Target, an HPr family phosphocarrier protein from Bacillus: MKVIQSKTLTYKEPINLEKINEFFNKIKSYQFNLFLSKQGLLTNGKTLASLVSFFLILKQGDSFMLILEGKDANQALESFLDFF

Starting binder, an antibody Fv: VH: EVQLQESGPSLVKPSQTLSLTCSVTGDSITNDYWSWIRKFPGNKLEYMGYISYDGSTGYHPSLKSRISITRDTSKNQHYLQLSSVTTEDTATYYCANYLLDYWGEGTLVTVSA VL: DIVLTQSPATLSVTPGDSVSLSCRASQSIEIFLHWYQQKSHESPRLLIKYASYPLSGIPSRFSGSGSGTDFTLSINSVETEDFGMYFCQQVKDEISTFGGGTKLEIK

The predicted pose of the binder on its target:
Amino acid sequence: MKVIQSKTLTYKEPINLEKINEFFNKIKSYQFNLFLSKQGLLTNGKTLASLVSFFLILKQGDSFMLILEGKDANQALESFLDFF
Amino acid sequence: EVQLQESGPSLVKPSQTLSLTCSVTGDSITNDYWSWIRKFPGNKLEYMGYISYDGSTGYHPSLKSRISITRDTSKNQHYLQLSSVTTEDTATYYCANYLLDYWGEGTLVTVSA
Amino acid sequence: DIVLTQSPATLSVTPGDSVSLSCRASQSIEIFLHWYQQKSHESPRLLIKYASYPLSGIPSRFSGSGSGTDFTLSINSVETEDFGMYFCQQVKDEISTFGGGTKLEIK
């Protein structure tokens, strides 16, 4: 079982603060570390503020990567794919 | 706060099985993946394999026929066994968590006749 | 198998110099590269995750860059405690591999 999971996603629809908060609360239900990457910029997903900052710099159509590491990473990645 | 300590014999004869113990304190071994890494003379590092929190394992392909990583959750220990050793298995052996941000002190194992 | 080639093998410098250590992968590993330091008589220490993310407590003089196949660890103004071995590690595969190391030594 691989402890580091990643998926490249397309930012199709800009998400508002409500959706970012929903995503953050879902992250808190798992035991993993989250990183978000765009074109060499790597942001940890440990706080709502860092998530908001990351999604504010994305433009519609941009690619970004989720990186999950830790105990629940594989299961958590699959649950997040539908969110975006 | 997580600490790891390797223990076992420092000298093993060729064709025997090398057996090492990693004792973990400060966290339960069921909360992480645990790895064995070795450093050869000449400073080459090799990732040997891991054991998951649920007991499943993954091994370096070149070692797959000779390596076994096991655990005892009641003792909070995990173990390395490497069978049919040769002098080329002489190395410093480290245990670590999977993400390699916590390492043991390492133990030198010499394989010699 | 993903092979990591580190260069130079040895780098001799005076404290205060700035240096760059290279790691090249035999195929793209995207950003899935970590950097380690190992001082004499110590265990390896993780410095940088995912090419560019320094761990908490790592001095700001350490930075990492690169993606794909070419990666660099930079040390601005080397200090005496920085001498030792530096290793890169690919974490793209389930079973990772390490580079051969760069020895940073005092001139």
């Amino acid at each position: 079982m691989k402890v580091i999971q990643s998926k490249t996603l397309t930012y199709k629809e800009p998400i508002n603060l409500e959706k970012i908060n929903e995503f953050f609360n879902k992250i808190k239900s798992y035991q993993f570390n989250l990183f978000l990457s765009k074109q060499g910029l790597l942001t940890n997903g440990k706080t709502l503020a860092s998530l908001v900052s990351f999604f504010l710099i994305l433009k519609q159509g941009d690619s970004f990567m989720l990186i999950l590491e830790g105990k629940d990473a594989n299961q958590a990645l699959e649950s997040f794919l539908d969110f975006f | 706060e997580v600490q790891l300590q390797e223990s076992g014999p420092s000298l093993v004869k060729p064709s025997q099985t090398l057996s090492l113990t990693c004792s973990v304190t400060g966290d339960s071994i069921t909360n992480d993946y645990w790895s064995w890494i070795r450093k050869f003379p000449g400073n080459k590092l090799e990732y040997m394999g891991y054991i998951s929190y649920d007991g499943s394992t993954g091994y370096h392909p070149s070692l797959k026929s000779r390596i076994s990583i096991t655990r005892d959750t009641s003792k909070n220990q995990h173990y390395l066994q490497l069978s049919s050793v040769t002098t080329e298995d002489t190395a410093t052996y480290y245990c670590a968590n999977y993400l390699l941000d916590y390492w043991g002190e390492g133990t030198l194992v010499t394989v010699s006749a | 198998d993903i092979v990591l080639t580190q260069s130079p093998a040895t780098l001799s410098v005076t404290p205060g110099d700035s240096v760059s250590l290279s790691c090249r992968a035999s195929q793209s590993i995207e950003i899935f590269l970590h950097w380690y330091q190992q001082k004499s008589h110590e265990s390896p220490r993780l410095l940088i995750k995912y090419a560019s993310y320094p761990l908490s407590g790592i001095p700001s003089r350490f930075s990492g860059s690169g993606s794909g196949t070419d990666f660099t660890l930079s040390i601005n103004s080397v200090e005496t405690e920085d001498f030792g071995m530096y290793f890169c590690q690919q974490v793209k595969d389930e079973i990772s591999t390490f580079g051969g190391g760069t020895k940073l030594e005092i001139k």

The site is a stretch of the target's sheet with its neighboring loops. Ile4, Phe35, Leu42, Met65 and Ile67 form a hydrophobic patch, bordered by Ser6, Asn44 and Glu69. The antibody's light chain (LC) covers this patch, while its heavy chain (HC) reaches the N-terminal residues and Lys71. Binder residues always carry HC or LC, and all others belong to the target. Numbering is sequential along each chain. None of these binders has been made or assayed, so structures and binding outcomes alike are predictions.

If HC Ser56→Asp/LC Phe32→Leu is applied to the starting design, binding is predicted to stay flat. HC position 56, in CDR-H2, has no lasting contact as either residue. In CDR-L1, LC Phe32 spans Ile4, Ser6, Met65 and Ile67, whereas the smaller leucine keeps only Met65 and Ile67. LC Glu30 and LC Ile31 close in on Met65, perhaps compensating, while LC Tyr50 lets go of Leu42. Neither mutation is kept.

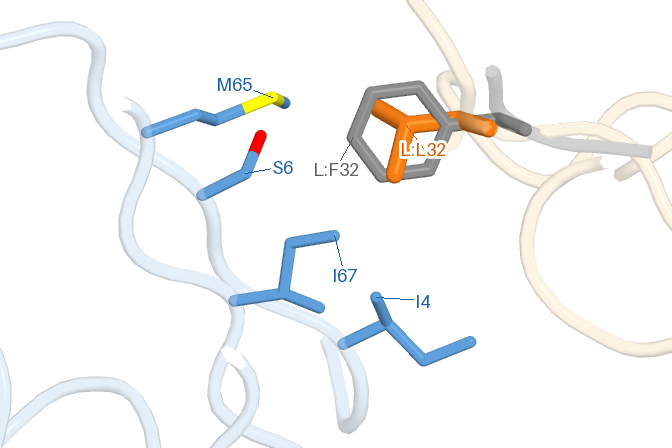
LC Phe32→Leu beside Ile4, Ser6, Met65 and Ile67, with the old side chain gray, the new one orange and the target's residues blue. Each close-up shows one of several predicted models, with close polar atoms joined by dashes; the text counts only contacts that most of the models share.

According to the prediction, the HC Tyr98→Val variant binds better than the starting design. This CDR-H3 position rests against Val3 before and after, so the difference seems to lie around it. HC Leu99 now reaches Val3, LC Val91 meets Met1, and LC Asp93 forms a backbone hydrogen bond with Met1, replacing one between LC Lys92 and Lys2. Removing the bulky ring may let the target's N-terminus settle between the chains. This becomes the best design so far.

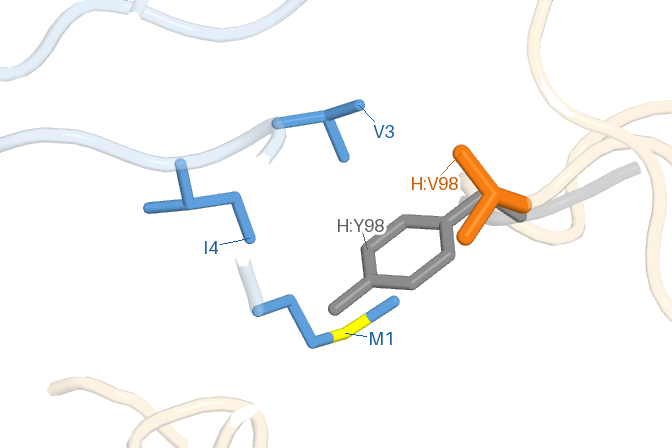
HC Tyr98→Val with the target's Met1, Val3 and Ile4.

Judged against the best design so far, LC Ile31→Val confers no change in predicted binding. The shorter CDR-L1 side chain trades Ile67 for Leu42, and HC Val98 picks up Met1. One hydrophobic contact for another looks like an even exchange, and LC Ile31 stays.

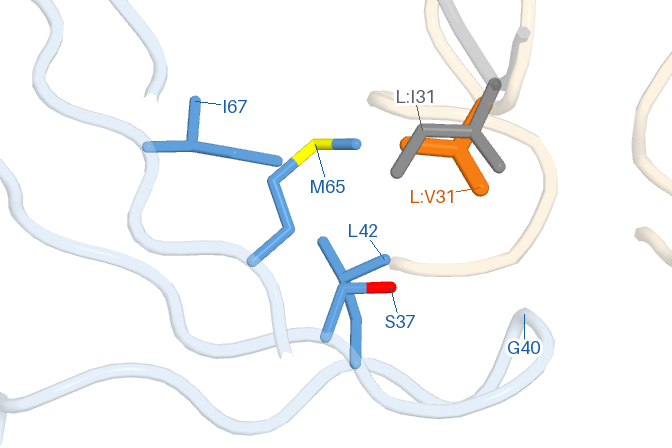
LC Ile31→Val among Ser37, Gly40, Leu42, Met65 and Ile67.

After HC Val98→Arg/LC Phe32→Gln/LC Tyr53→Val, the binder likely binds far more loosely. The complex cannot be placed reliably, so only the old contacts offer clues. Arginine brings a long, charged side chain to the spot beside Val3, and glutamine puts a polar group where a ring covered Ile4, Met65 and Ile67. In CDR-L2, valine cannot supply the hydrogen bond from LC Tyr53 to Asn44 and offers less surface to Phe35 and Leu42. Any of these could be responsible, and all are dropped.

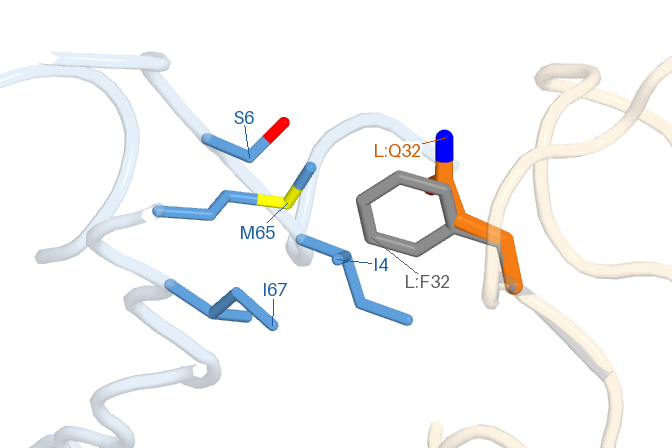
LC Phe32→Gln laid onto the earlier design's pose, with Ile4, Ser6, Met65 and Ile67.

If LC Tyr50→Gly is applied, binding is expected to fall sharply. This CDR-L2 tyrosine lies across Ile4, Phe35, Leu42, Ile67 and Glu69 and hydrogen-bonds to Glu69. Glycine has no side chain to do either job, and no dependable binding arrangement emerges. Since the mutation comes alone, it marks the tyrosine as a likely anchor, and the tyrosine is retained.

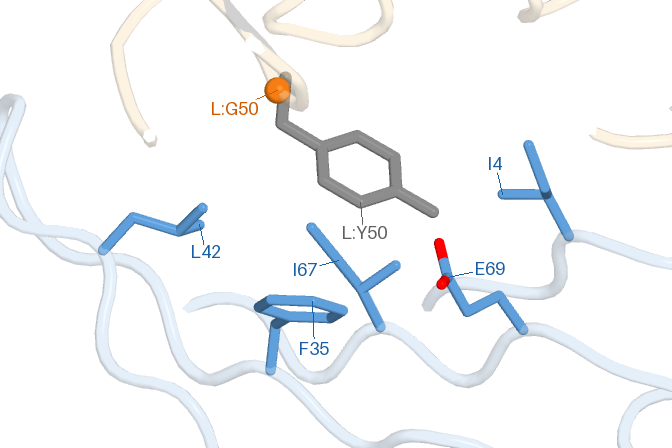
LC Tyr50→Gly laid onto the earlier design's pose, with Ile4, Phe35, Leu42, Ile67 and Glu69.

According to the prediction, the HC Tyr53→Asn/LC Tyr50→Arg/LC Glu94→Met variant binds much worse than the best design so far. Its position on the target is again uncertain. Beforehand, HC Tyr53 leans on Lys71 and hydrogen-bonds to Gln75, while LC Glu94 in CDR-L3 only grazes Met1 and Lys2. Arginine at LC position 50 could in principle pair with Glu69, but it would also lay a charge on the hydrophobic patch. That makes it the leading suspect, though the mutations are not separated. None is kept.

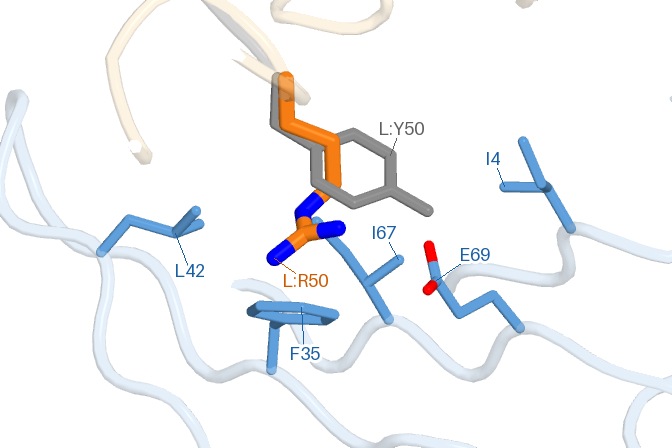
LC Tyr50→Arg laid onto the earlier design's pose, with Ile4, Phe35, Leu42, Ile67 and Glu69.

Judged against the best design so far, HC Val98→Asp/LC Glu30→Asp/LC Phe32→Leu confers improved predicted binding. HC Asp98 stays against Val3, and LC Asp30 settles onto Met65, which the glutamate only brushed. LC Leu32 gives up Ile4 but holds Ser6, Met65 and Ile67. Elsewhere, HC Tyr50 meets Lys2, LC Ile31 meets Gly40 and LC Glu94 gains a backbone hydrogen bond with Met1, while LC Tyr53 loses some contact with Asn44. Shorter side chains in CDR-L1 may allow a closer fit, and an acid may suit the positively charged N-terminal segment, but no single mutation can be credited. All three are carried forward.

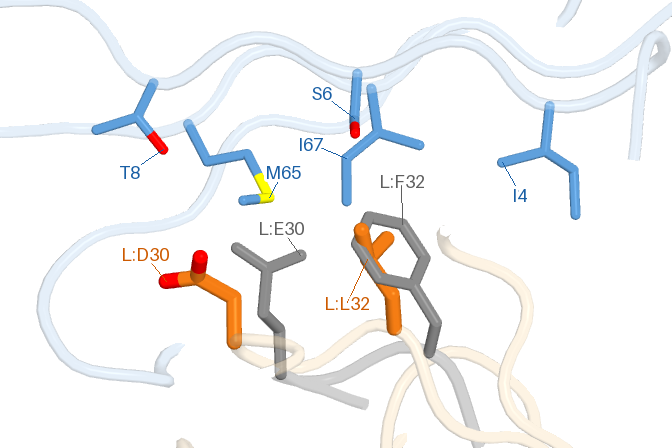
LC Phe32→Leu and LC Glu30→Asp near Ile4, Ser6, Thr8, Met65 and Ile67.

After HC Asp98→Gly/HC Leu99→Phe/LC Tyr50→Leu, the binder likely binds much more weakly. HC Gly98 hardly reaches Val3, and HC Phe99 keeps Val3 and Glu69 but exchanges Ile4 for Gly70. LC Leu50 still covers Phe35, Leu42 and Ile67, yet loses Ile4 and the hydrogen bond to Glu69. New hydrogen bonds to the N-terminal backbone appear, but HC Tyr33 and HC Tyr50 leave Lys2. Uncovering Ile4 from two sides while removing a partner of Glu69 plausibly explains the loss. The candidate is set aside.

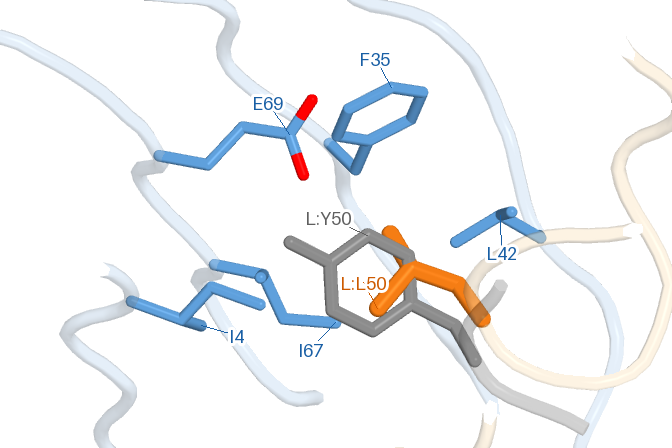
LC Tyr50→Leu against Ile4, Phe35, Leu42, Ile67 and Glu69.

If LC Leu32→Ile/LC Tyr50→His is applied, predicted binding drops steeply. LC Ile32, branched closer to the backbone than leucine, keeps Ile67 but loses Ser6 and Met65. LC His50 reproduces the tyrosine's contacts, including the hydrogen bond to Glu69, so contacts alone show no fault there. Its smaller, more polar ring may cover the patch less well, or the cost may come from LC Ile32. Both are discarded.

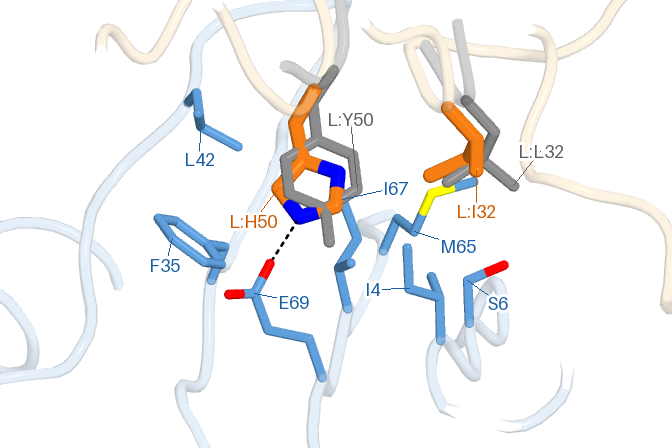
LC Tyr50→His and LC Leu32→Ile with Ile4, Ser6, Phe35, Leu42, Met65, Ile67 and Glu69.

According to the prediction, the HC Tyr33→Thr/LC Val91→Arg/LC Ile95→Val variant binds far worse than the best design so far. In CDR-H1, HC Thr33 hydrogen-bonds to the Met1 backbone but abandons the tyrosine's contacts with Lys2 and Val3. In CDR-L3, LC Arg91 replaces a hydrophobic contact with Met1 and Ile4 by a positive charge near Lys2, and LC Val95 loses a faint touch on Met1. The N-terminus finds new hydrogen bonds to HC Tyr47 and HC Ser52 but loses the one to LC Asp93. Repulsion and lost packing probably outweigh the gains, and nothing is kept.

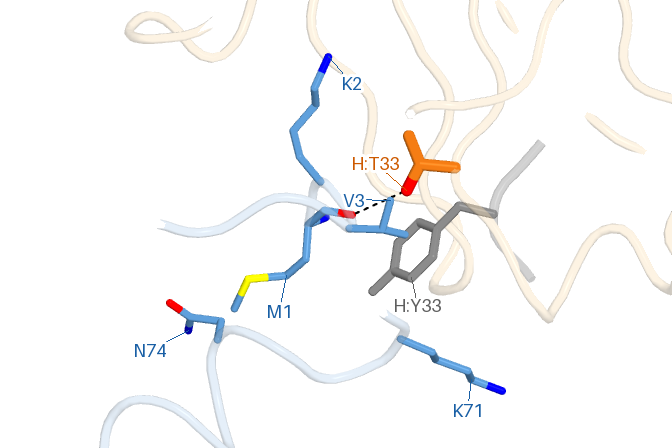
HC Tyr33→Thr with the target's Met1, Lys2, Val3, Lys71 and Asn74.

Judged against the best design so far, LC Tyr50→Trp confers diminished predicted binding. Tryptophan covers the same hydrophobic residues and touches Glu69, but makes no hydrogen bond to it. The drop is milder than with glycine, which suggests that a large ring does part of the job and that tyrosine's hydroxyl or exact shape adds the rest. LC Tyr50 stays.

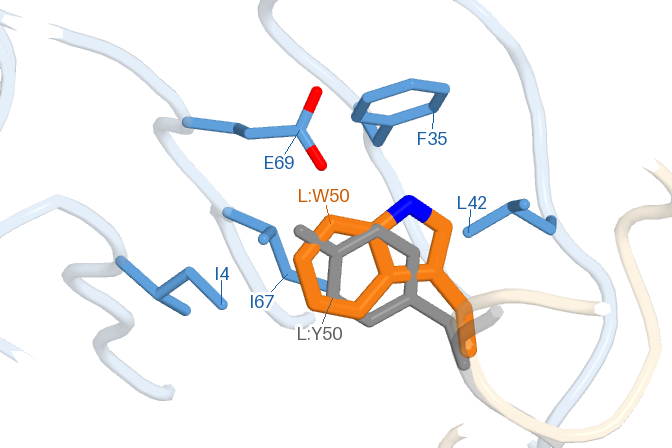
LC Tyr50→Trp over Ile4, Phe35, Leu42, Ile67 and Glu69.

After HC Tyr53→Gly, the binder likely binds as before. The contact with Lys71 and the hydrogen bond to Gln75 both vanish at no evident cost. These CDR-H2 interactions lie at the rim, where exposure to water may make them worth little. The best design so far is unchanged.

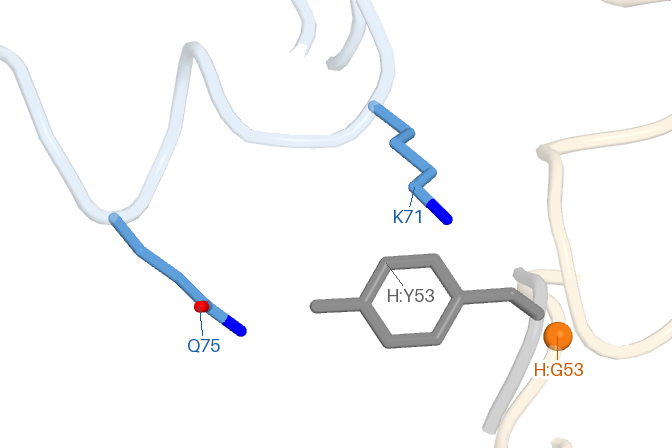
HC Tyr53→Gly beside the target's Lys71 and Gln75.

If LC Lys49→Ser/LC Tyr50→Phe is applied, binding is predicted to decline greatly. The framework residue LC Lys49 forms a salt bridge with Glu69, whereas serine only skims Leu42. LC Phe50 keeps Phe35, Leu42 and Ile67 but loses Ile4 and has no hydroxyl for Glu69. The antibody also sits differently on the target. Together the mutations remove both polar bonds to Glu69, which may be what holds the orientation. Neither is adopted.

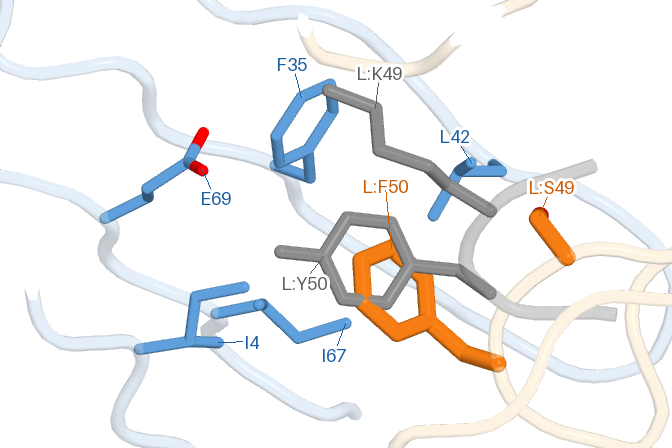
LC Tyr50→Phe and LC Lys49→Ser with Ile4, Phe35, Leu42, Ile67 and Glu69.

According to the prediction, the LC Glu94→Asp variant binds no differently from the best design so far. Aspartate preserves the backbone hydrogen bond with Met1 and the contact with Lys2, and adds a salt bridge to that lysine. An ion pair on an exposed terminus may barely repay the water it displaces. LC Glu94 remains.

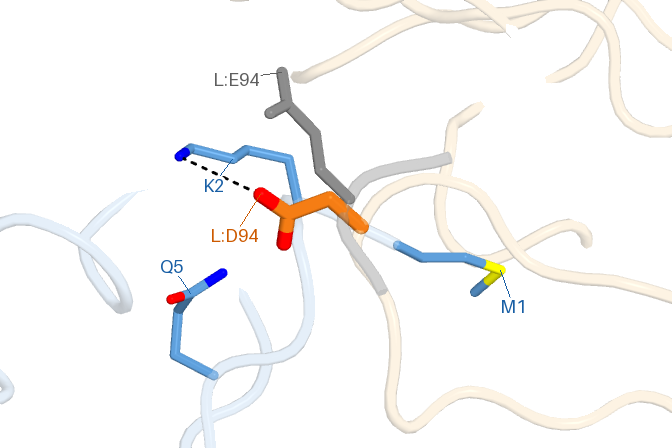
LC Glu94→Asp near Met1, Lys2 and Gln5.

Judged against the best design so far, HC Tyr53→Pro/LC Ile31→Val confers stronger predicted binding. HC Pro53 gives up Lys71 and Gln75, and LC Val31 keeps Ser37 and Gly40 while releasing Leu42 and Ile67. In return, LC Asp30 hydrogen-bonds to Ser37 and HC Tyr47 meets Met1. Proline may stiffen CDR-H2, and valine may give LC Asp30 room. However, valine was neutral in an earlier background and proline is never tried alone, so the source of the gain is unresolved. Both are kept.

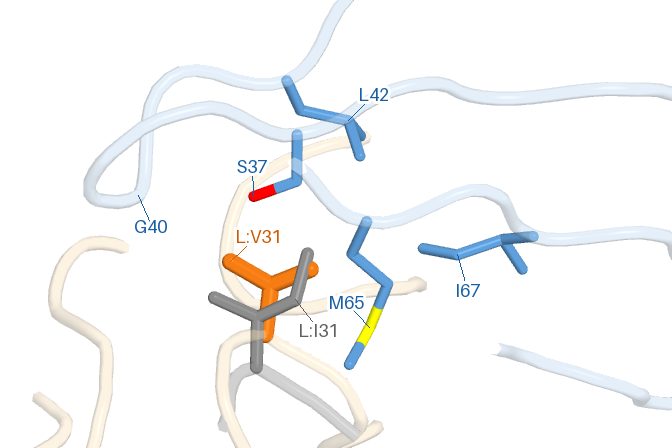
LC Ile31→Val with the target's Ser37, Gly40, Leu42, Met65 and Ile67.

That last candidate is the best overall. It differs from the start by HC Tyr53→Pro/HC Tyr98→Asp/LC Glu30→Asp/LC Ile31→Val/LC Phe32→Leu and is predicted to bind far better, with a confidently modelled interface.

Final design: VH: EVQLQESGPSLVKPSQTLSLTCSVTGDSITNDYWSWIRKFPGNKLEYMGYISPDGSTGYHPSLKSRISITRDTSKNQHYLQLSSVTTEDTATYYCANDLLDYWGEGTLVTVSA VL: DIVLTQSPATLSVTPGDSVSLSCRASQSIDVLLHWYQQKSHESPRLLIKYASYPLSGIPSRFSGSGSGTDFTLSINSVETEDFGMYFCQQVKDEISTFGGGTKLEIK

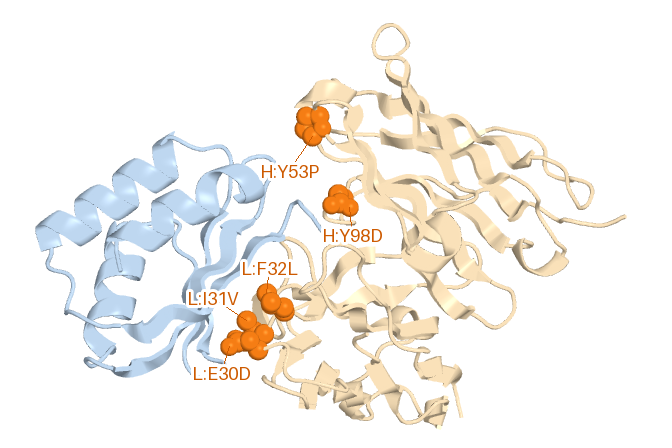
The whole final complex, with the target pale blue, the binder pale orange and the side chains that differ from the start as orange spheres.

Above all, the predictions favor tyrosine at LC position 50, covering Ile4, Phe35, Leu42 and Ile67 while hydrogen-bonding to Glu69. Every candidate that replaces it fares worse. Beside it, the best design keeps LC Lys49 paired with Glu69 and LC Tyr53 against Phe35, Leu42 and Asn44, though neither is varied alone. In CDR-L1 the favored combination is compact, with LC Asp30 bonded to Ser37, LC Val31 at Gly40 and LC Leu32 on Met65 and Ile67.

At the target's N-terminus, the predictions favor a short side chain at HC position 98, valine or the aspartate that ends up hydrogen-bonded to the Lys2 backbone. Around it, HC Tyr33, HC Leu99 and LC Val91 supply hydrophobic surface, and CDR-L3 pairs with the Met1 backbone. The things to avoid, inferred largely from combined mutations, are added positive charge near Lys2, polar groups on the hydrophobic patch, and leaving Ile4 uncovered or Glu69 unpaired. Rim contacts from HC position 53 and an extra salt bridge to Lys2 appear to add little.